The starting design is a 72-residue minibinder that lays its second helix across the strands of a dehydratase from Pseudomonadota, whose sequence here may be a single domain.

Target: MAYAFEDMAAGQHFDCGAYEVTRDEILEFARKYDPQPFHTDEAAATQTIYRGLIASGWHTCAVAMRRMYDGFLKNAAAIGSPGFGEIRFIKPVRPGDVLEVSFEVLDVTPSRSKPDRGAITTKTYVLNQKGELAVTIIATTMMLRRNIAE

Starting design: MVDNEVDEEELKKMTFEELEELFRNKRRRFRVKRAVYRLDKENGKPPEVTLEEIIEAFKEVVTVFKQILKAL

Structure prediction before any mutation:
Amino acid sequence: MAYAFEDMAAGQHFDCGAYEVTRDEILEFARKYDPQPFHTDEAAATQTIYRGLIASGWHTCAVAMRRMYDGFLKNAAAIGSPGFGEIRFIKPVRPGDVLEVSFEVLDVTPSRSKPDRGAITTKTYVLNQKGELAVTIIATTMMLRRNIAE
Amino acid sequence: MVDNEVDEEELKKMTFEELEELFRNKRRRFRVKRAVYRLDKENGKPPEVTLEEIIEAFKEVVTVFKQILKAL
């Protein structure tokens, strides 16, 4: 395990790698979870302000979560999240886009009631292959102290 | 906003693998600051990130890279 609560500090930035969003997965996710026409029907999507198929914003959040797991959480003493703060959808995500995910630690706060843990507040940044900001996510993650996590 | 400065004495204690990870993190941080700056300029808003902050982020990338080269 690489990271426990004591290792976290405001200002840290973590690369969580990249993920290619395919047309097929856009359709699969949207048909199940968010079947708006501009996420499921390419002909209909062309007639919208998006001028083509775009991924559901919730799909982009799931991709970001997967990158954060693979790039950080799987090696951290993370014990879940009480919730999200602000989510901003800035630019659409399209078939073939490669999403580069990272996060910054904004705040670290020891738990007042449980001395074995604390909370970190993070801002996740999702960039596309052109280096444009597509999504930001503010969230809280609960983390155990190292001695407890071992 | 408080940025973690690169401490050369801490870099000397790091393994090659740790330096590589830090390099990727610093590079991503640089790219994010640049992306935020571009977005604000595109939207006609005062930039949240300054050009000075972008330059400092890049200098940190270079500093970590130099330590990687010394570890070869």

At one end of the helix, binder E21 hydrogen-bonds to target Y3. Binder R24, N25, R28, R29 and R31 gather around the target's H13, F14, D15 and E100. Further along, binder V32, A35, V36 and L39 meet a largely hydrophobic patch formed by target Y125, L127 and I90, while binder R38 and E42 reach target K130 and K91.

Structures and outcomes are computed rather than measured, so every verdict on binding is a prediction from scoring a modelled interface. Each round makes replacements in the binder and is compared with the working design, the best so far.

Round 1. What does R24->L/A35->D do?

Prediction: The effect is strongly negative, and the model cannot place the binder reliably. Binder R24 originally lies against target D15, and A35 against target L127. Leucine removes a positive charge beside an acid, while aspartate pushes a negative charge against a hydrocarbon side chain. Either could be costly, and the starting design stays.

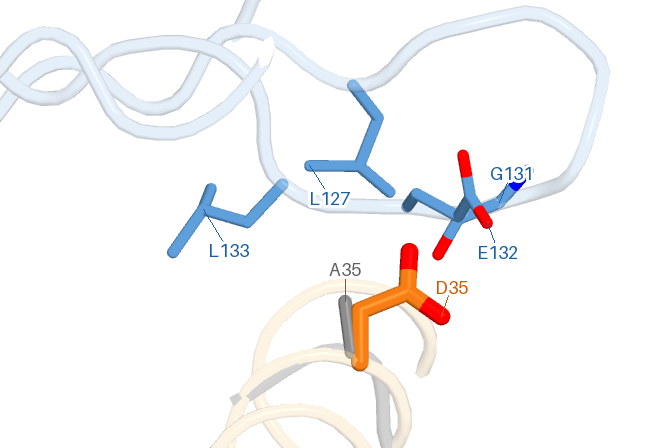
A35->D, laid onto the earlier pose near target L127 and L133, with the old side chain gray, the new one orange and target residues blue. Dashes in these pictures mark polar contacts in a single prediction; the discussion ignores those that don't recur across predictions.

Round 2. How does V2->A/R31->K/A35->S/L39->R fare?

Prediction: Affinity falls steeply, with no dependable pose. Binder V2 has no lasting contact to lose, but R31 forms a salt bridge with target E100, which the shorter lysine may reach less well. Serine and arginine also bring polarity to where A35 and L39 touch target L127 and I90. The shares of blame are unknown.

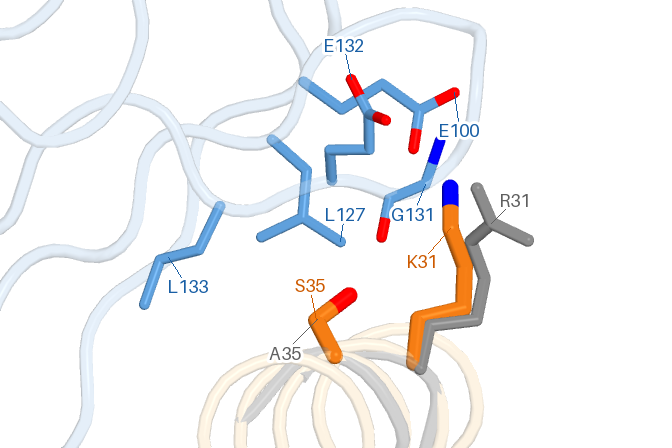
R31->K and A35->S, laid onto the earlier pose near target E100 and L127.

Round 3. What follows from R38->L/E42->W?

Prediction: Binding is much weaker, and the binder's placement becomes uncertain. Binder R38 donates a hydrogen bond to the backbone of target K130, and E42 pairs with target K91. Leucine cannot make that hydrogen bond and tryptophan cannot make that salt bridge, so this end of the helix plausibly loses its polar anchoring.

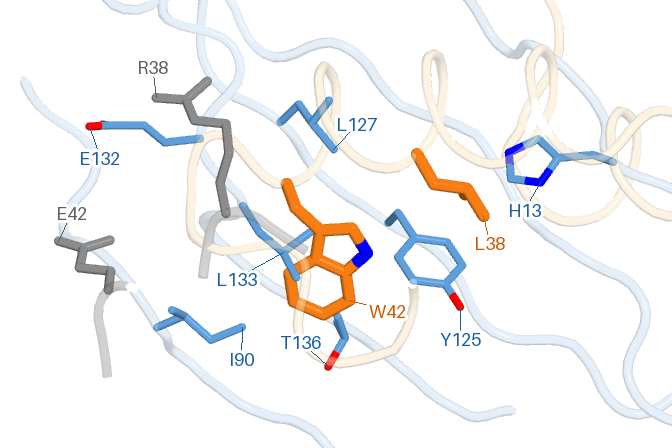
R38->L and E42->W, laid onto the earlier pose near target I90, L127 and E132.

Round 4. And E21->A/R24->L/V32->L/R38->A?

Prediction: Affinity decreases sharply, and the pose shifts. Binder positions 21, 24 and 38 let go of the target. L32 keeps target Y125 but loses H13, both of which valine touches. Binder N25, though unchanged, loses target H13, F14 and its hydrogen bond to the D15 backbone. New contacts from binder R29 to target H13 and binder R31 to target L127 apparently do not compensate.

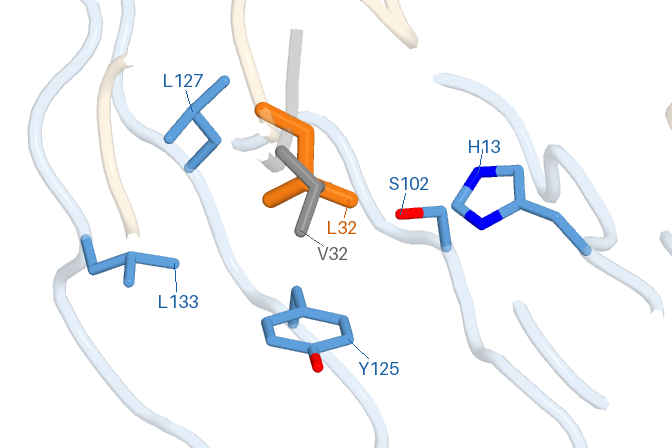
V32->L beside target H13, Y125 and L127.

Round 5. What happens with N4->P/E21->V?

Prediction: Affinity increases, and this becomes the working design. Binder N4 only grazes target A10, G11 and Q12, and proline makes no lasting contact. V21 gives up the hydrogen bond to target Y3. However, binder V2 and D3 now settle against target Q12, and D3 hydrogen-bonds to the backbone of target H13. Proline restricts the backbone and may steer this loop into place, though the two replacements are not tested separately.

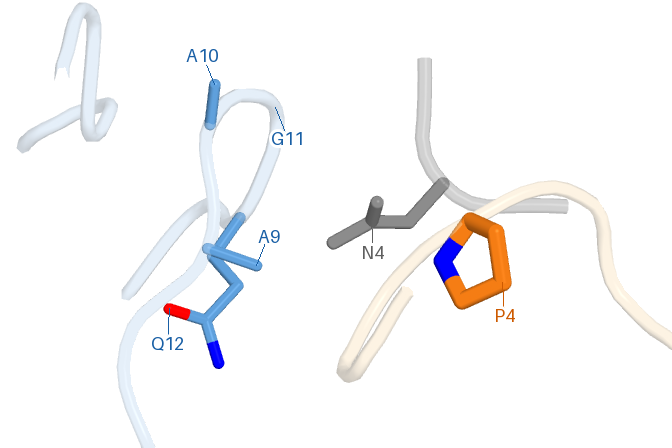
N4->P near target A10, G11 and Q12.

Round 6. Where does M1->S/R28->A/V36->E/R38->L lead?

Prediction: Affinity rises greatly, and these replacements are carried forward. Binder R28 spreads over target H13, D15, E100 and S102, with salt bridges to the acids. Alanine touches only D15, and binder R27 now pairs with target E100. Binder E36 rests on target Y125 as valine does, while positions 1 and 38 are out of steady contact both before and after.

Perhaps a small residue at 28 lets the helix seat more comfortably while R27 takes over the charge pairing. That is an inference, and no single replacement can claim the gain.

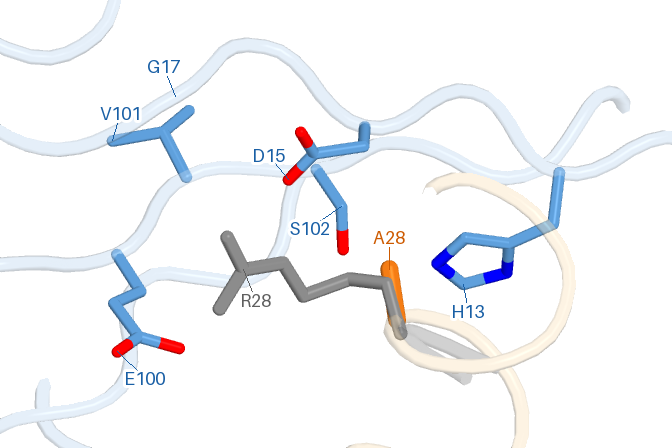
R28->A among target H13, D15, E100 and S102.

Round 7. What comes of V2->T/N25->Q/A35->N/E42->K?

Prediction: The variant is far inferior by the score and has no trustworthy pose. Binder V2 only brushes target Q12, but N25 fits against target H13 and F14 and hydrogen-bonds to the D15 backbone, a geometry that the longer glutamine may spoil. Asparagine at 35 brings a polar group to target L127, and lysine at 42 would face target K91 with a like charge.

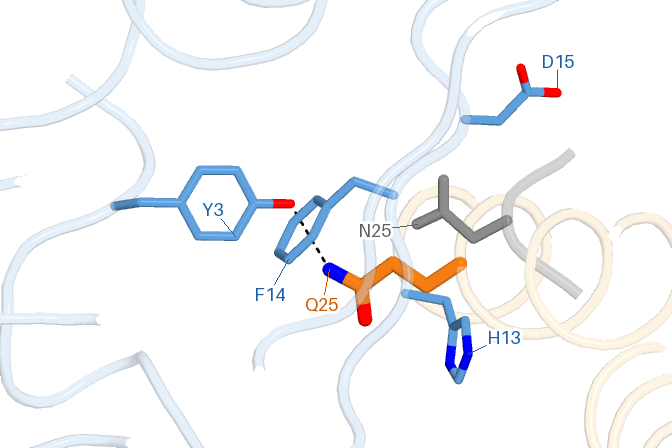
N25->Q beside target H13, F14 and D15.

Round 8. How about R24->Y/A28->Q/E36->F/E42->Q?

Prediction: Binding is far weaker, and no convincing complex emerges. Tyrosine and glutamine remove the charges that pair binder R24 with target D15 and binder E42 with target K91. Meanwhile, glutamine at 28 and phenylalanine at 36 add bulk against target D15 and Y125. Lost attraction and crowding are both plausible causes.

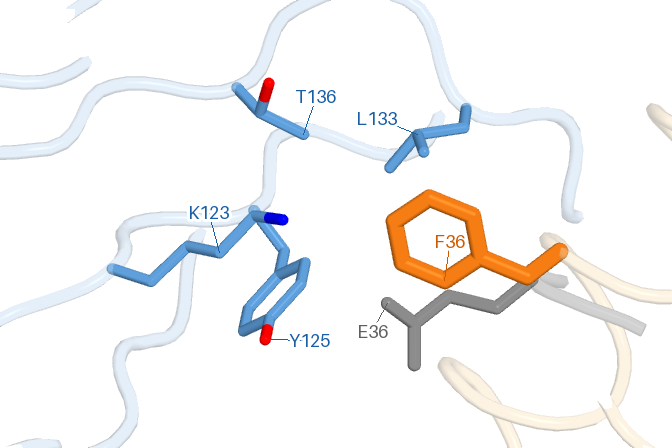
E36->F near target K123, Y125 and L133.

Round 9. What is the effect of F58->W/T63->A?

Prediction: Affinity is essentially unchanged. Both positions are in the binder's third helix, and neither engages the target before or after, which fits the neutral result. The working design is kept.

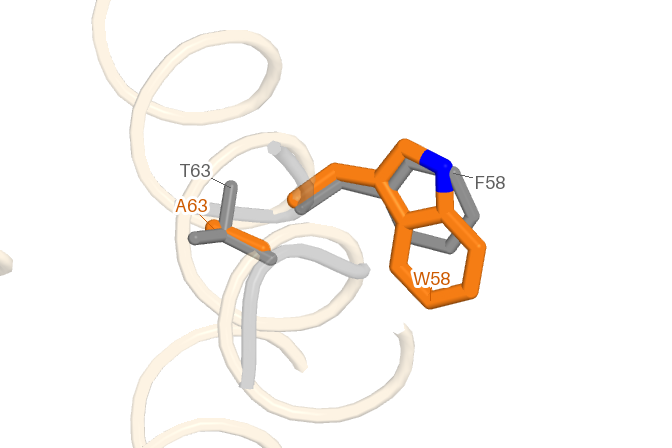
F58->W and T63->A, with no target residue close enough to draw.

Round 10. What does S1->Q/A28->D/R29->K/R31->D bring?

Prediction: The effect is heavily negative, leaving the binding position unresolved. Binder S1 is free of the target, and lysine keeps the charge of R29, which lies on target H13. The aspartates are likelier culprits. One replaces A28 right beside target D15, and the other replaces R31, which pairs with target E100 and touches L127. Both would set acid against acid.

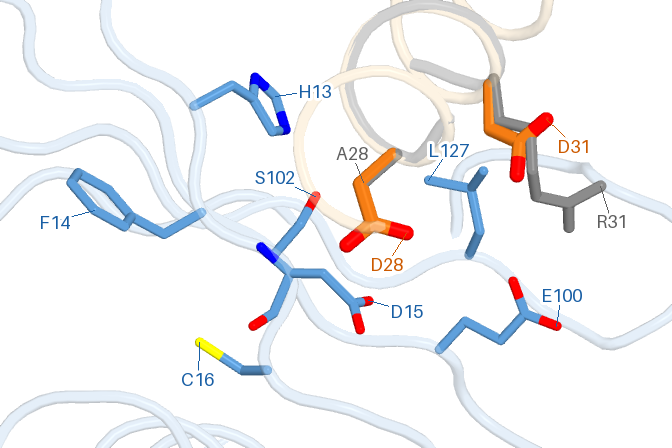
A28->D and R31->D, laid onto the earlier pose near target D15 and E100.

Round 11. How does the design respond to D3->L/R27->K/V32->S/A35->Y?

Prediction: Affinity falls a long way, and the model finds no reliable placement. The replacements alter binder D3 at target Q12 and shorten the partner of target E100 at binder position 27. Serine also strips hydrophobic surface from position 32, which touches target H13 and Y125, while tyrosine may be too large for alanine's spot against target L127.

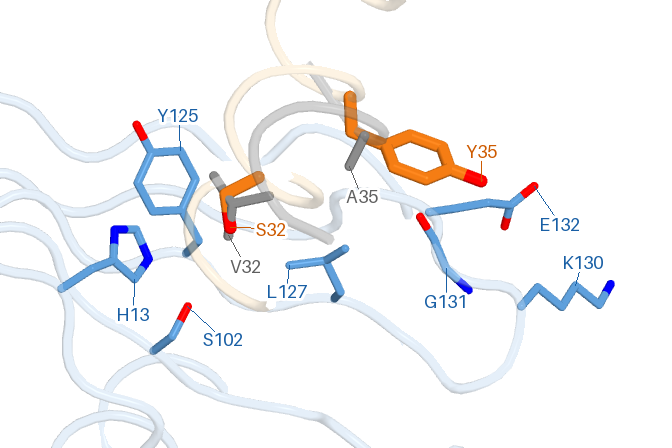
V32->S and A35->Y near target H13, Y125 and L127.

Round 12. What about D3->G/E36->L/T50->S/F65->Y?

Prediction: Binding is about the same, so none of these is adopted. Binder G3 loses the contact with target Q12, while L36 meets target Y125 just as glutamate does. Binder positions 50, in a loop, and 65, in the third helix, stay clear of the target. Neither the D3 side chain nor the charge at 36 appears essential.

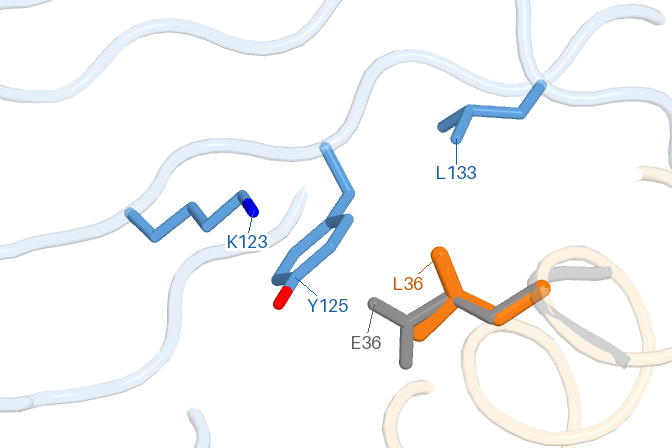
E36->L beside target K123, Y125 and L133.

Round 13. What results from A28->I/R29->E/V32->T/E36->K?

Prediction: Affinity decreases drastically as the binder moves to a different pose. All the replaced positions lose their target partners: D15 for 28, H13 for 29, H13 and Y125 for 32, and Y125 for 36. Binder R24's salt bridge to target D15 goes too. Added bulk, reversed charges and a hydroxyl at 32 may together unseat the middle of the helix.

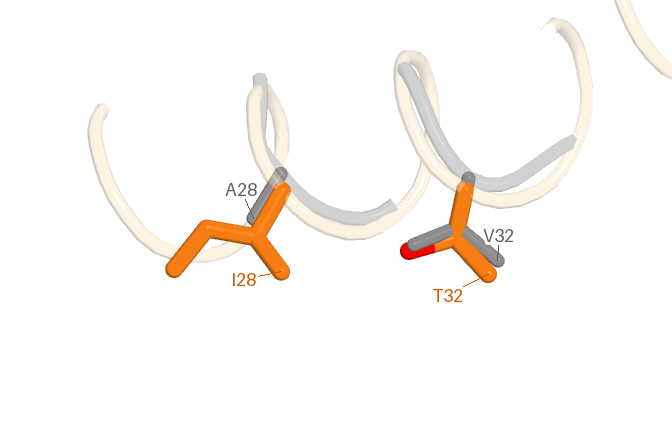
V32->T and A28->I, with the old binder laid onto the new pose and no target residue close enough to draw.

Round 14. How does E18->R/R29->M/V32->P/L39->V turn out?

Prediction: This variant is greatly inferior by the score, with its pose in doubt. Binder E18 only skims target M1, whereas R29 lies on target H13 and L39 on target I90, which the shorter valine may not reach. Proline is a natural suspect, since it breaks helical hydrogen bonding just where binder V32 meets target H13 and Y125.

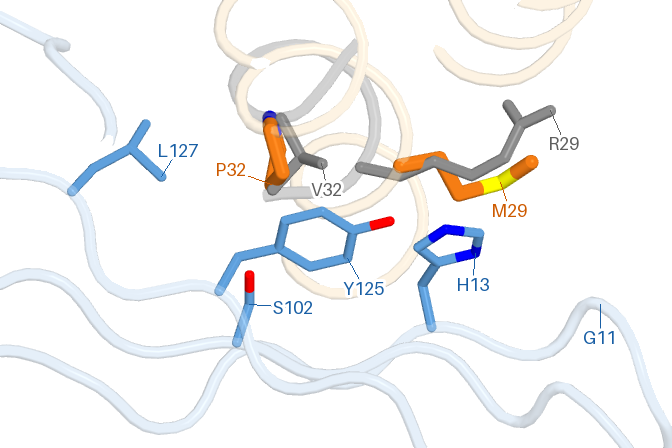
V32->P and R29->M near target H13 and Y125.

Round 15. What does R29->Q/T63->A do?

Prediction: The effect is neutral, and the working design stands. Binder Q29 lies against target H13 as arginine does, and position 63 remains off the interface. The contact at 29 seems not to need a positive charge.

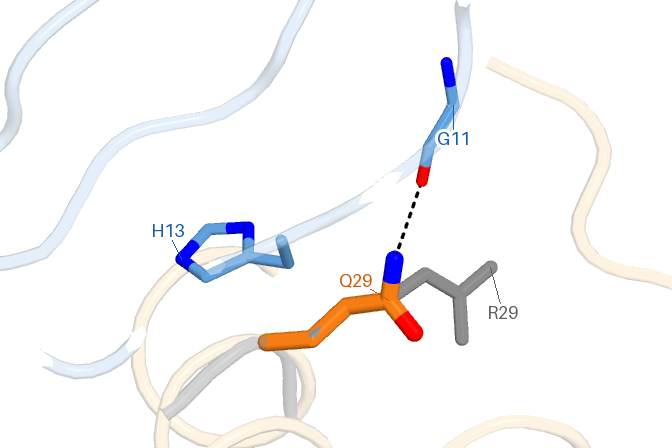
R29->Q beside target G11 and H13.

Round 16. And R29->Q/V61->T?

Prediction: Affinity holds roughly level, and the variant is not taken up. Binder Q29 again touches target H13, while position 61 in the third helix makes no steady contact either way. Binder R24 loses its salt bridge to target D15, a change these replacements do not obviously explain, which suggests that this bridge alone is not decisive.

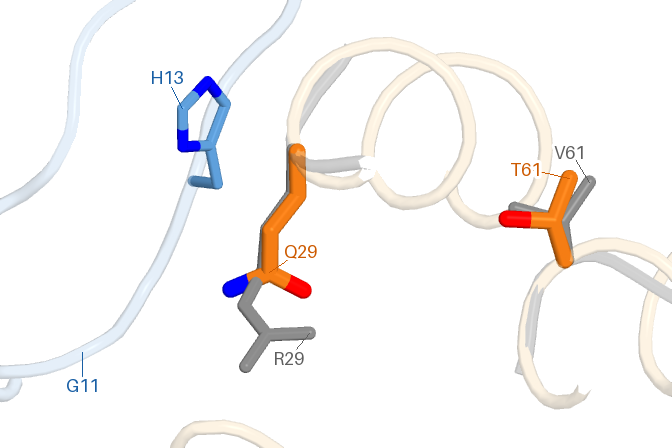
R29->Q and V61->T, with target G11 and H13.

The best design overall comes from round 6 and carries M1->S/N4->P/E21->V/R28->A/V36->E/R38->L. Its predicted binding is far stronger than the start's, and its modelled interface is confident.

Final design: SVDPEVDEEELKKMTFEELEVLFRNKRARFRVKRAEYLLDKENGKPPEVTLEEIIEAFKEVVTVFKQILKAL

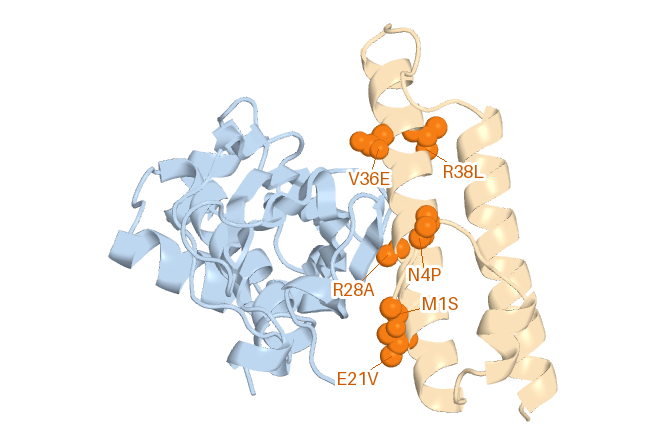
The final complex, with the target pale blue, the binder pale orange and side chains that differ from the start as orange spheres.

For this target, the predictions favor a helix with a compact hydrophobic center: binder V32 on target H13 and Y125, A35 on target L127, and L39 on target I90. Around it, they favor binder N25 bonding to the target's D15 backbone, a small residue at 28, arginines at 24, 27 and 31 facing target D15 and E100, and an acid at 42 facing target K91. Most of these preferences are inferred from replacements made in groups.

There is more freedom at binder position 29, where arginine or glutamine serves, and at 36, where valine, glutamate and leucine all meet target Y125. The tested changes in the third helix make little predicted difference. The models argue against acids facing target D15 and E100, lysine facing target K91, polar or bulky residues at binder positions 32 and 35, and proline in the middle of the binding helix.